# Mutations in a minibinder against ribosomal RNA small subunit methyltransferase E

The binder covered a mostly helical surface of ribosomal RNA small subunit methyltransferase E from Campylobacterales. One helical stretch near the target's N terminus presented aspartates, a tyrosine, a valine and several basic side chains. A second, much later in the sequence, completed the site together with nearby loops.

Target sequence: MKFLLHDGVGADELSVSGDDYKYLIKVRRHKAGDLIAFRSRERLSEEYRYRLERTDGRCAYFSLQSHHHAPSESNHRLHIGWCLVDPKTIEKTLPMLTELGVSKITFIHCRRSQQNFRLDFERYKRIMESSIMQCGRTSLIELSESPNMSTFLKEHNDAVVLDFGGEVLGSDESIETVVIGCEGGFDESERKVFSNHRIRLFPSPMILRSETAAVAIASRLL

Starting binder, 65 residues: LPKRLSEEELAEVGEILAPYVGPEIAREAVRYHRENHRAAGLSPEELEEQVDLVFDKAGDILDAR

All structures and binding outcomes described here were computational estimates, and none was measured.

In the starting design, Ile16 of binder helix 1 rested against target Asp19, the backbone of binder Pro19 hydrogen-bonded to target Ser130, and binder Tyr20 lay among target Leu4, Asp19, Asp20 and Tyr23. On helix 3, binder Phe55 and Leu62 supplied packing, while acidic side chains paired with target Lys22 and Arg29. Each mutant was built on, and compared with, the best design so far, called the template.

## D63P

Mutant D63P was predicted to behave much like the template. Binder Asp63, near the end of helix 3, had formed a salt bridge with target Arg29, whereas proline made no lasting contact. That bridge was apparently dispensable, perhaps because binder Asp56 and Asp60 also reached the arginine. Asp63 stayed.

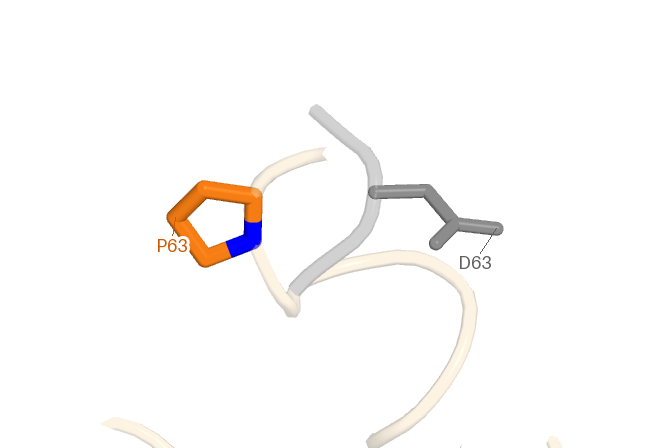
D63P is shown with the old binder laid onto the new pose, the old side chain gray and the new one orange, and no target residue (blue in other close-ups) near enough to draw. Only one of the repeated predictions is pictured each time, with dashes for its possible hydrogen bonds; the text counts only contacts that most of the models share.

## D60E

Introducing D60E decreased the binder's predicted affinity. Binder Asp60 on helix 3 had paired with target Arg29, but the mutant could not be placed reliably on the target. Glutamate keeps the charge and adds a methylene, which suggested that side-chain length mattered here. The template was unchanged.

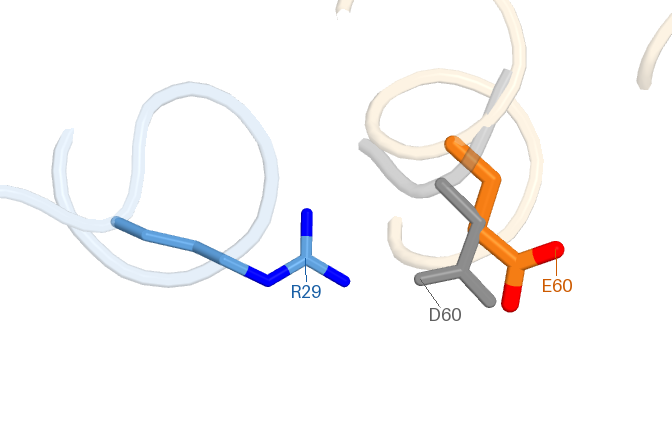
D60E is shown beside target Arg29.

## P19Y

P19Y seemed to enhance modelled affinity greatly, and the mutant became the template. Proline at this helix 1 position had offered only a backbone hydrogen bond to target Ser130. Tyrosine kept that bond, packed against target Arg126, Glu129 and Met133, and hydrogen-bonded to target Arg41 and Glu129. Elsewhere, binder Glu15 gained a salt bridge with target Arg123, and binder Asp52 settled against target Lys26. A ring tipped with a hydroxyl plausibly suited this patch because it could cover the nonpolar parts of long side chains while bonding to charged ends.

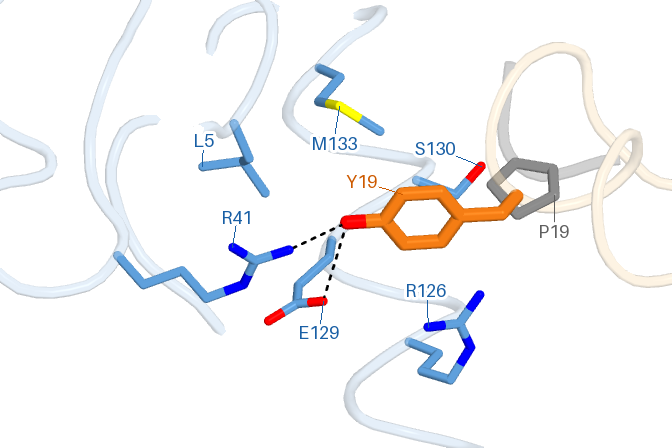
P19Y is shown among target Leu5, Arg41, Arg126, Glu129, Ser130 and Met133.

## E15N

E15N probably impaired binding severely, according to the prediction, and was not kept. Binder Glu15 on helix 1 had formed the new salt bridge with target Arg123, and with asparagine no dependable binding arrangement emerged. Asparagine is shorter and neutral, so the loss may have reflected reach, charge or both.

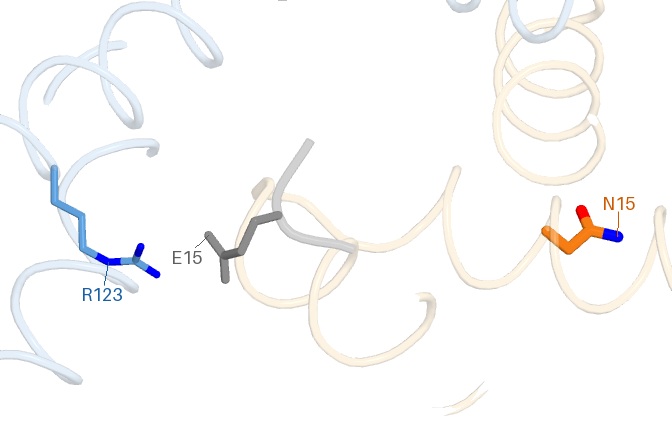
E15N is shown near target Arg123, with the mutant laid onto the template's pose.

## D56A

Relative to the template, D56A gave an equivalent binder in the model. Alanine on helix 3 preserved the backbone hydrogen bond to target Arg29 but gave up the salt bridge to it, and binder Asp52 stopped packing against target Lys26. The aspartate side chain therefore seemed to contribute little, though it remained in the template.

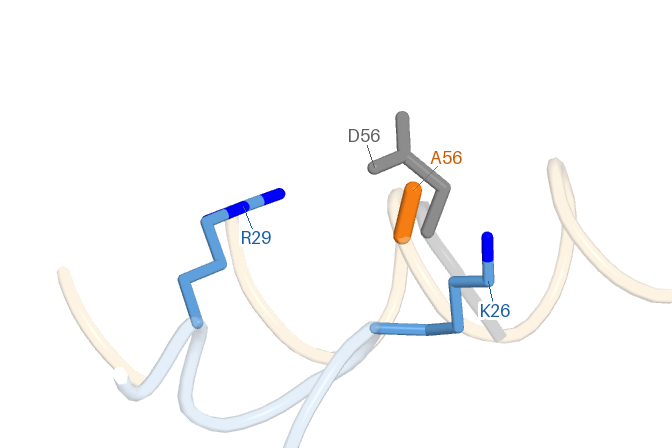
D56A is shown with target Lys26 and Arg29.

## Y19S

Per the model, binding moved sharply downward after Y19S. Serine retained the backbone bond to target Ser130 but lost all of the tyrosine's side-chain contacts. Binder Ala18 also lost its backbone bond to target Ser130, while binder Phe55 gained contact with target Tyr23. A hydroxyl without the ring to extend it appeared insufficient, and Tyr19 stayed.

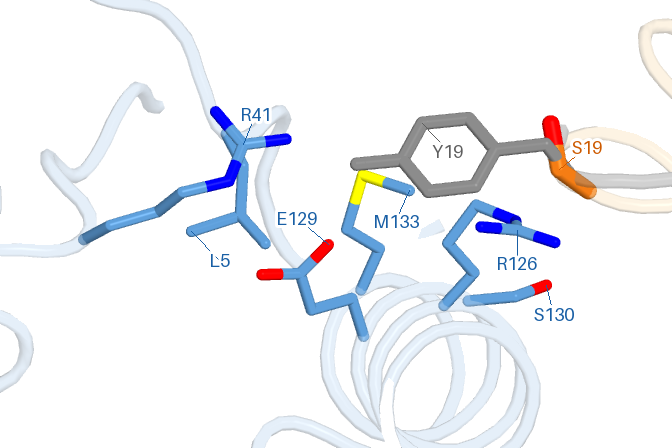
Y19S is shown with target Leu5, Arg41, Arg126, Glu129, Ser130 and Met133.

## L17V

Mutant L17V behaved as a badly compromised binder in the prediction and was set aside. Leucine and valine alike only grazed target Val27, yet the binder shifted on the target. Binder Glu15, Ile16 and Ala18 lost their respective contacts with target Arg123, Asp19 and Ser130, while binder Val21 picked up target Met1, Ser130 and Met133. Leu17 may have helped to position helix 1, a role that the shorter, β-branched valine would fill poorly.

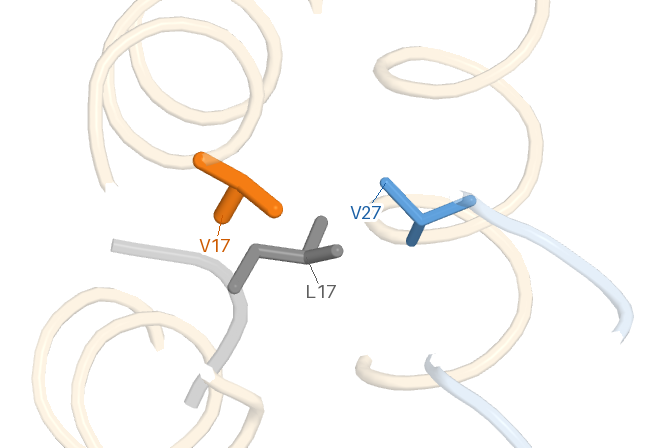
L17V is shown next to target Val27.

## Y20F

Introducing Y20F left predicted affinity essentially unchanged. Phenylalanine lost the hydrogen bonds to the side chain and backbone of target Asp20, but still lay against target Leu4, Asp19, Asp20 and Tyr23 and kept the backbone bond to target Gln134. The ring thus seemed to matter more than its hydroxyl. The template retained Tyr20.

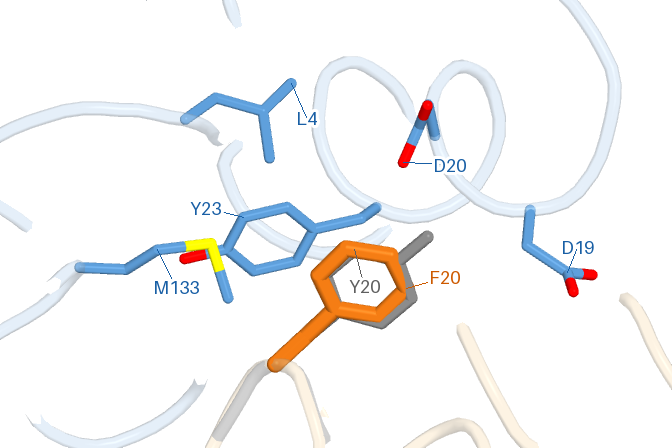
Y20F is shown among target Leu4, Asp19, Asp20, Tyr23 and Met133.

## F55W and D56E

Together, F55W and D56E seemed to enhance computed affinity, and both entered the template. On helix 3, binder Phe55 had touched target Lys22 and Val27, and the larger tryptophan also covered target Asp19, Tyr23 and Lys26. Binder Glu56 kept the backbone bond to target Arg29 but moved its salt bridge to target Lys26, against which it also packed. Either the broader ring or the longer acid could have helped, since neither mutation was tested alone.

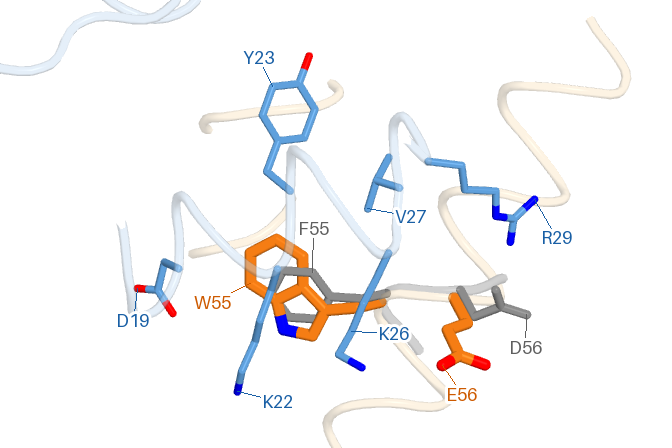
F55W and D56E are shown with target Asp19, Lys22, Tyr23, Lys26, Val27 and Arg29.

## V21A and E56D

The combination of V21A and E56D probably weakened binding greatly, as modelled, and was not carried forward. Binder Val21 on helix 1 had rested on target Tyr23, and binder Glu56 had engaged target Lys26. With both side chains shortened, the binder's placement became uncertain. Earlier templates had accommodated Asp56, which cast some suspicion on V21A, but they had lacked Trp55, so the effects could not be separated.

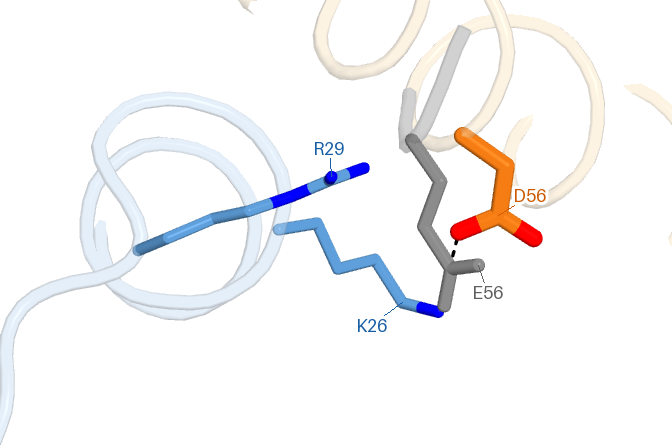
The E56D mutation is shown with target Lys26 and Arg29.

## I16A

Compared with the template, I16A made an equally good binder by prediction. Binder Ile16 on helix 1 had packed against target Asp19, which alanine hardly reached. A hydrocarbon side chain against a charged residue presumably offered little to lose. Ile16 was retained.

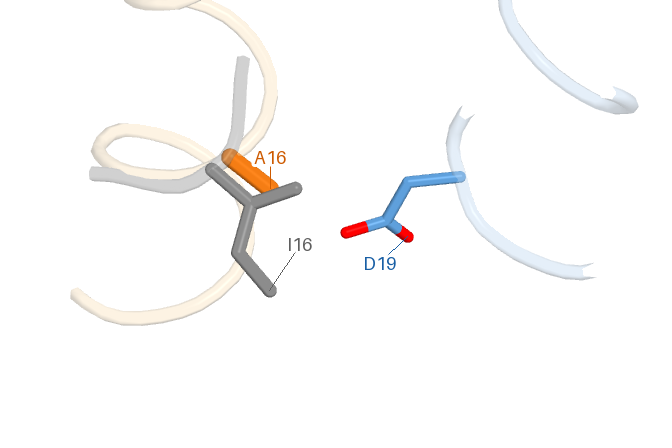
I16A is shown beside target Asp19.

## Y19P and Y20F

Modelled binding fell steeply after Y19P and Y20F, and neither was kept. Binder Pro19 held only the backbone bond to target Ser130, while binder Phe20 lacked the hydrogen bonds to target Asp20 and the contact with target Leu4. The bridge from binder Glu15 to target Arg123 also disappeared, as did the packing of binder Glu56 against target Lys26. Because Y20F alone had been neutral and P19Y alone strongly favorable, proline was the likelier cause.

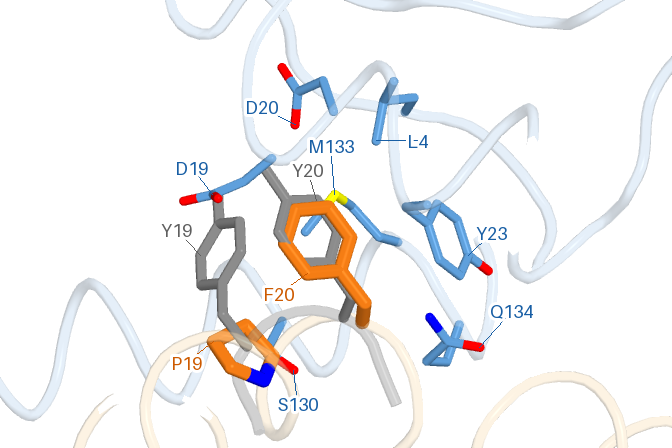
Y19P and Y20F are shown with target Leu4, Asp19, Asp20, Tyr23, Ser130, Met133 and Gln134.

## I16W

Mutant I16W was predicted to be a much poorer binder and was dropped. Isoleucine had contacted target Asp19, but the tryptophan mutant yielded no trustworthy complex to inspect. Since alanine had been tolerated, crowding by the rigid indole was a more plausible explanation than the loss of isoleucine.

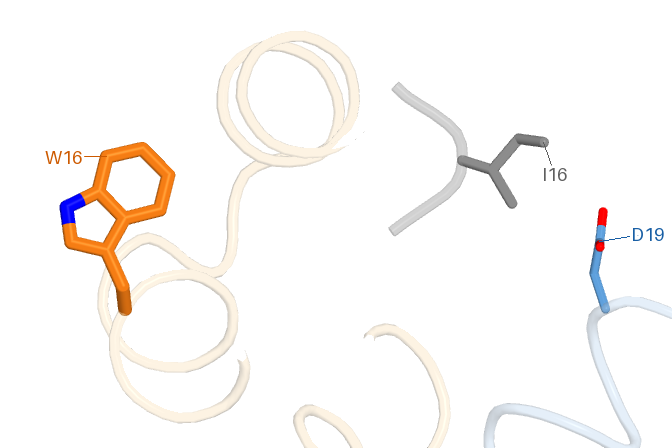
I16W is shown near target Asp19, with the mutant superimposed on the template's pose.

## Y19A

Introducing Y19A decreased computed affinity, so the template stood. Alanine maintained the backbone bond to target Ser130 but made none of the tyrosine's contacts with target Arg41, Arg126, Glu129 and Met133. The penalty was milder than with serine, possibly because alanine favors helices, although those mutants came from different templates.

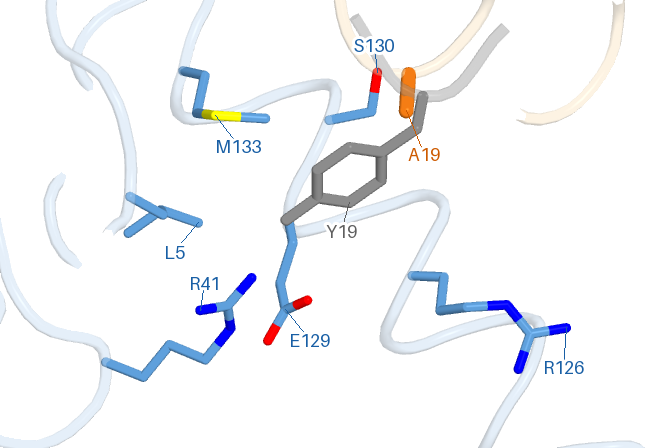
Y19A is shown among target Leu5, Arg41, Arg126, Glu129, Ser130 and Met133.

## Y19I

Y19I probably harmed binding greatly, judging from the model. The packing and hydrogen bonds of binder Tyr19 gave way to a complex too uncertain to interpret. Hydrophobic bulk alone apparently could not replace a long, flat ring with a polar tip, and β-branching may have added strain to the helix. Tyr19 stayed.

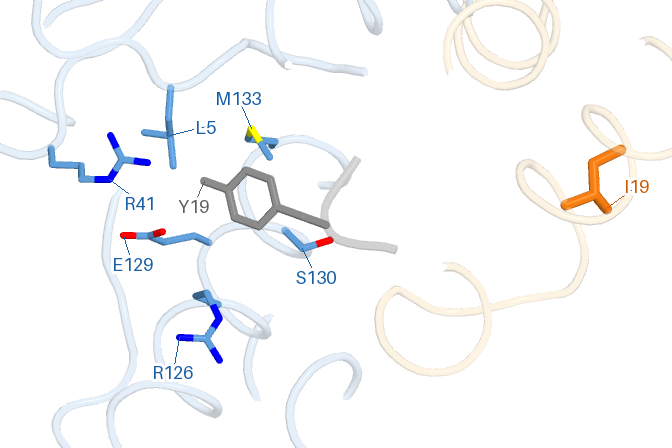
Y19I is shown laid onto the template's pose, with target Leu5, Arg41, Arg126, Glu129, Ser130 and Met133.

## G41K

Relative to the template, G41K made a better predicted binder, and it was carried forward. Binder position 41 lay in a loop, where neither glycine nor lysine made persistent contact with the target. The contacts did not explain the gain. An effect on the binder's own conformation was possible, as lysine restricts the backbone more than glycine does.

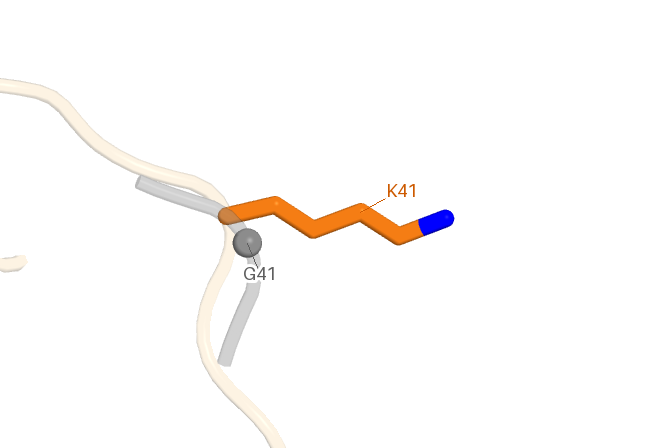
G41K is shown with no target residue close enough to draw.

## I16R

Per the model, binding moved neither up nor down after I16R. Arginine kept the packing against target Asp19 and added a salt bridge to it, but also brought positive charge close to target Lys22. Attraction and repulsion may have cancelled, and arginine's flexibility may have let it fit where tryptophan seemed not to. The template kept Ile16.

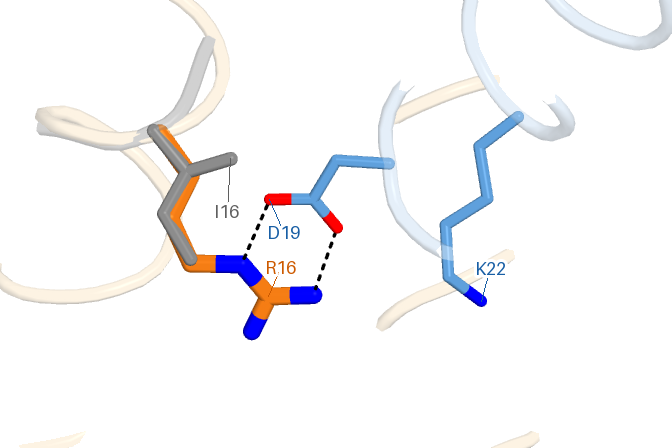
I16R is shown with target Asp19 and Lys22.

## Y20I

Mutant Y20I behaved as a severely weakened binder in the model and was not adopted. Isoleucine still touched target Asp19 and Tyr23 and kept the backbone bond to target Gln134, but it lost target Leu4 and Asp20. Phenylalanine had shed the Asp20 hydrogen bonds without evident cost, so the missing ring and its wider packing were the likelier problem.

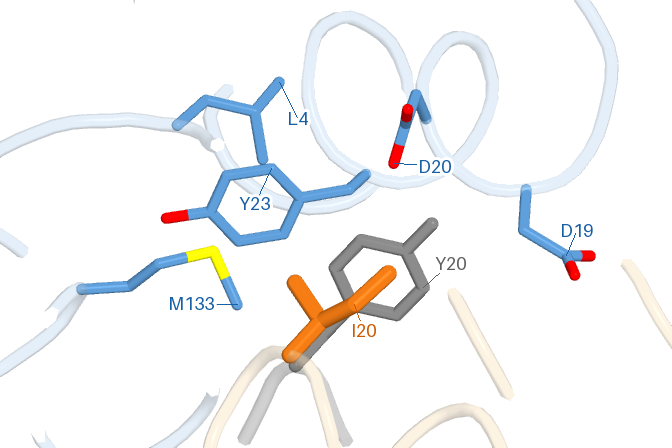
Y20I is shown among target Leu4, Asp19, Asp20, Tyr23 and Met133.

## The design carrying P19Y, G41K, F55W and D56E

The best design of the series combined these four mutations. It was predicted to bind far better than the starting design, and its interface was modelled with confidence.

Final binder: LPKRLSEEELAEVGEILAYYVGPEIAREAVRYHRENHRAAKLSPEELEEQVDLVWEKAGDILDAR

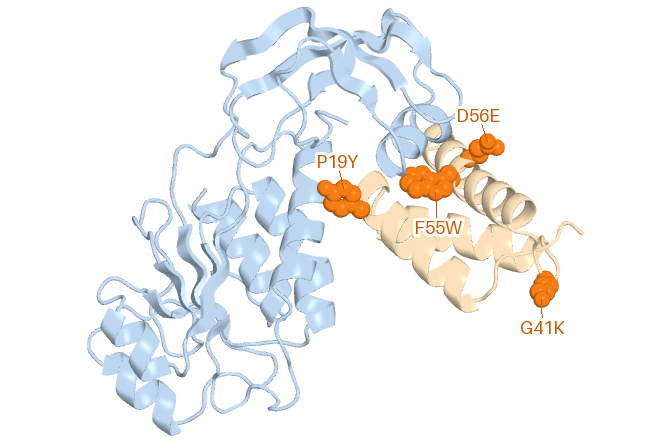
The whole final complex is shown with the target pale blue, the binder pale orange and the side chains that differ from the start as orange spheres.

## What the predictions favored

On binder helix 1, the predictions favored neighboring aromatic residues. Position 19 preferred tyrosine, which packed and hydrogen-bonded across target Arg41, Arg126, Glu129 and Met133, over proline, serine, alanine or isoleucine. Position 20 accepted tyrosine or phenylalanine against target Leu4, Asp19, Asp20 and Tyr23. Around them, the favored binder kept Glu15 opposite target Arg123, Leu17 despite its scant contact and, less certainly, Val21 against target Tyr23.

On helix 3, the predictions favored binder Trp55 and Glu56 as a pair, with the ring spread over the target helix from Asp19 to Val27. Acidic binder side chains faced target Lys22, Lys26 and Arg29, and position 60 did better with aspartate than glutamate, although the bridges to Arg29 from positions 56 and 63 were individually dispensable. In the binder's loop, lysine was preferred to glycine at position 41.

The binder changes to avoid, by these predictions, were removing either helix 1 ring, placing the β-branched residues tried at positions 17, 19 or 20, trading Glu15 for asparagine, and putting tryptophan at the otherwise tolerant position 16.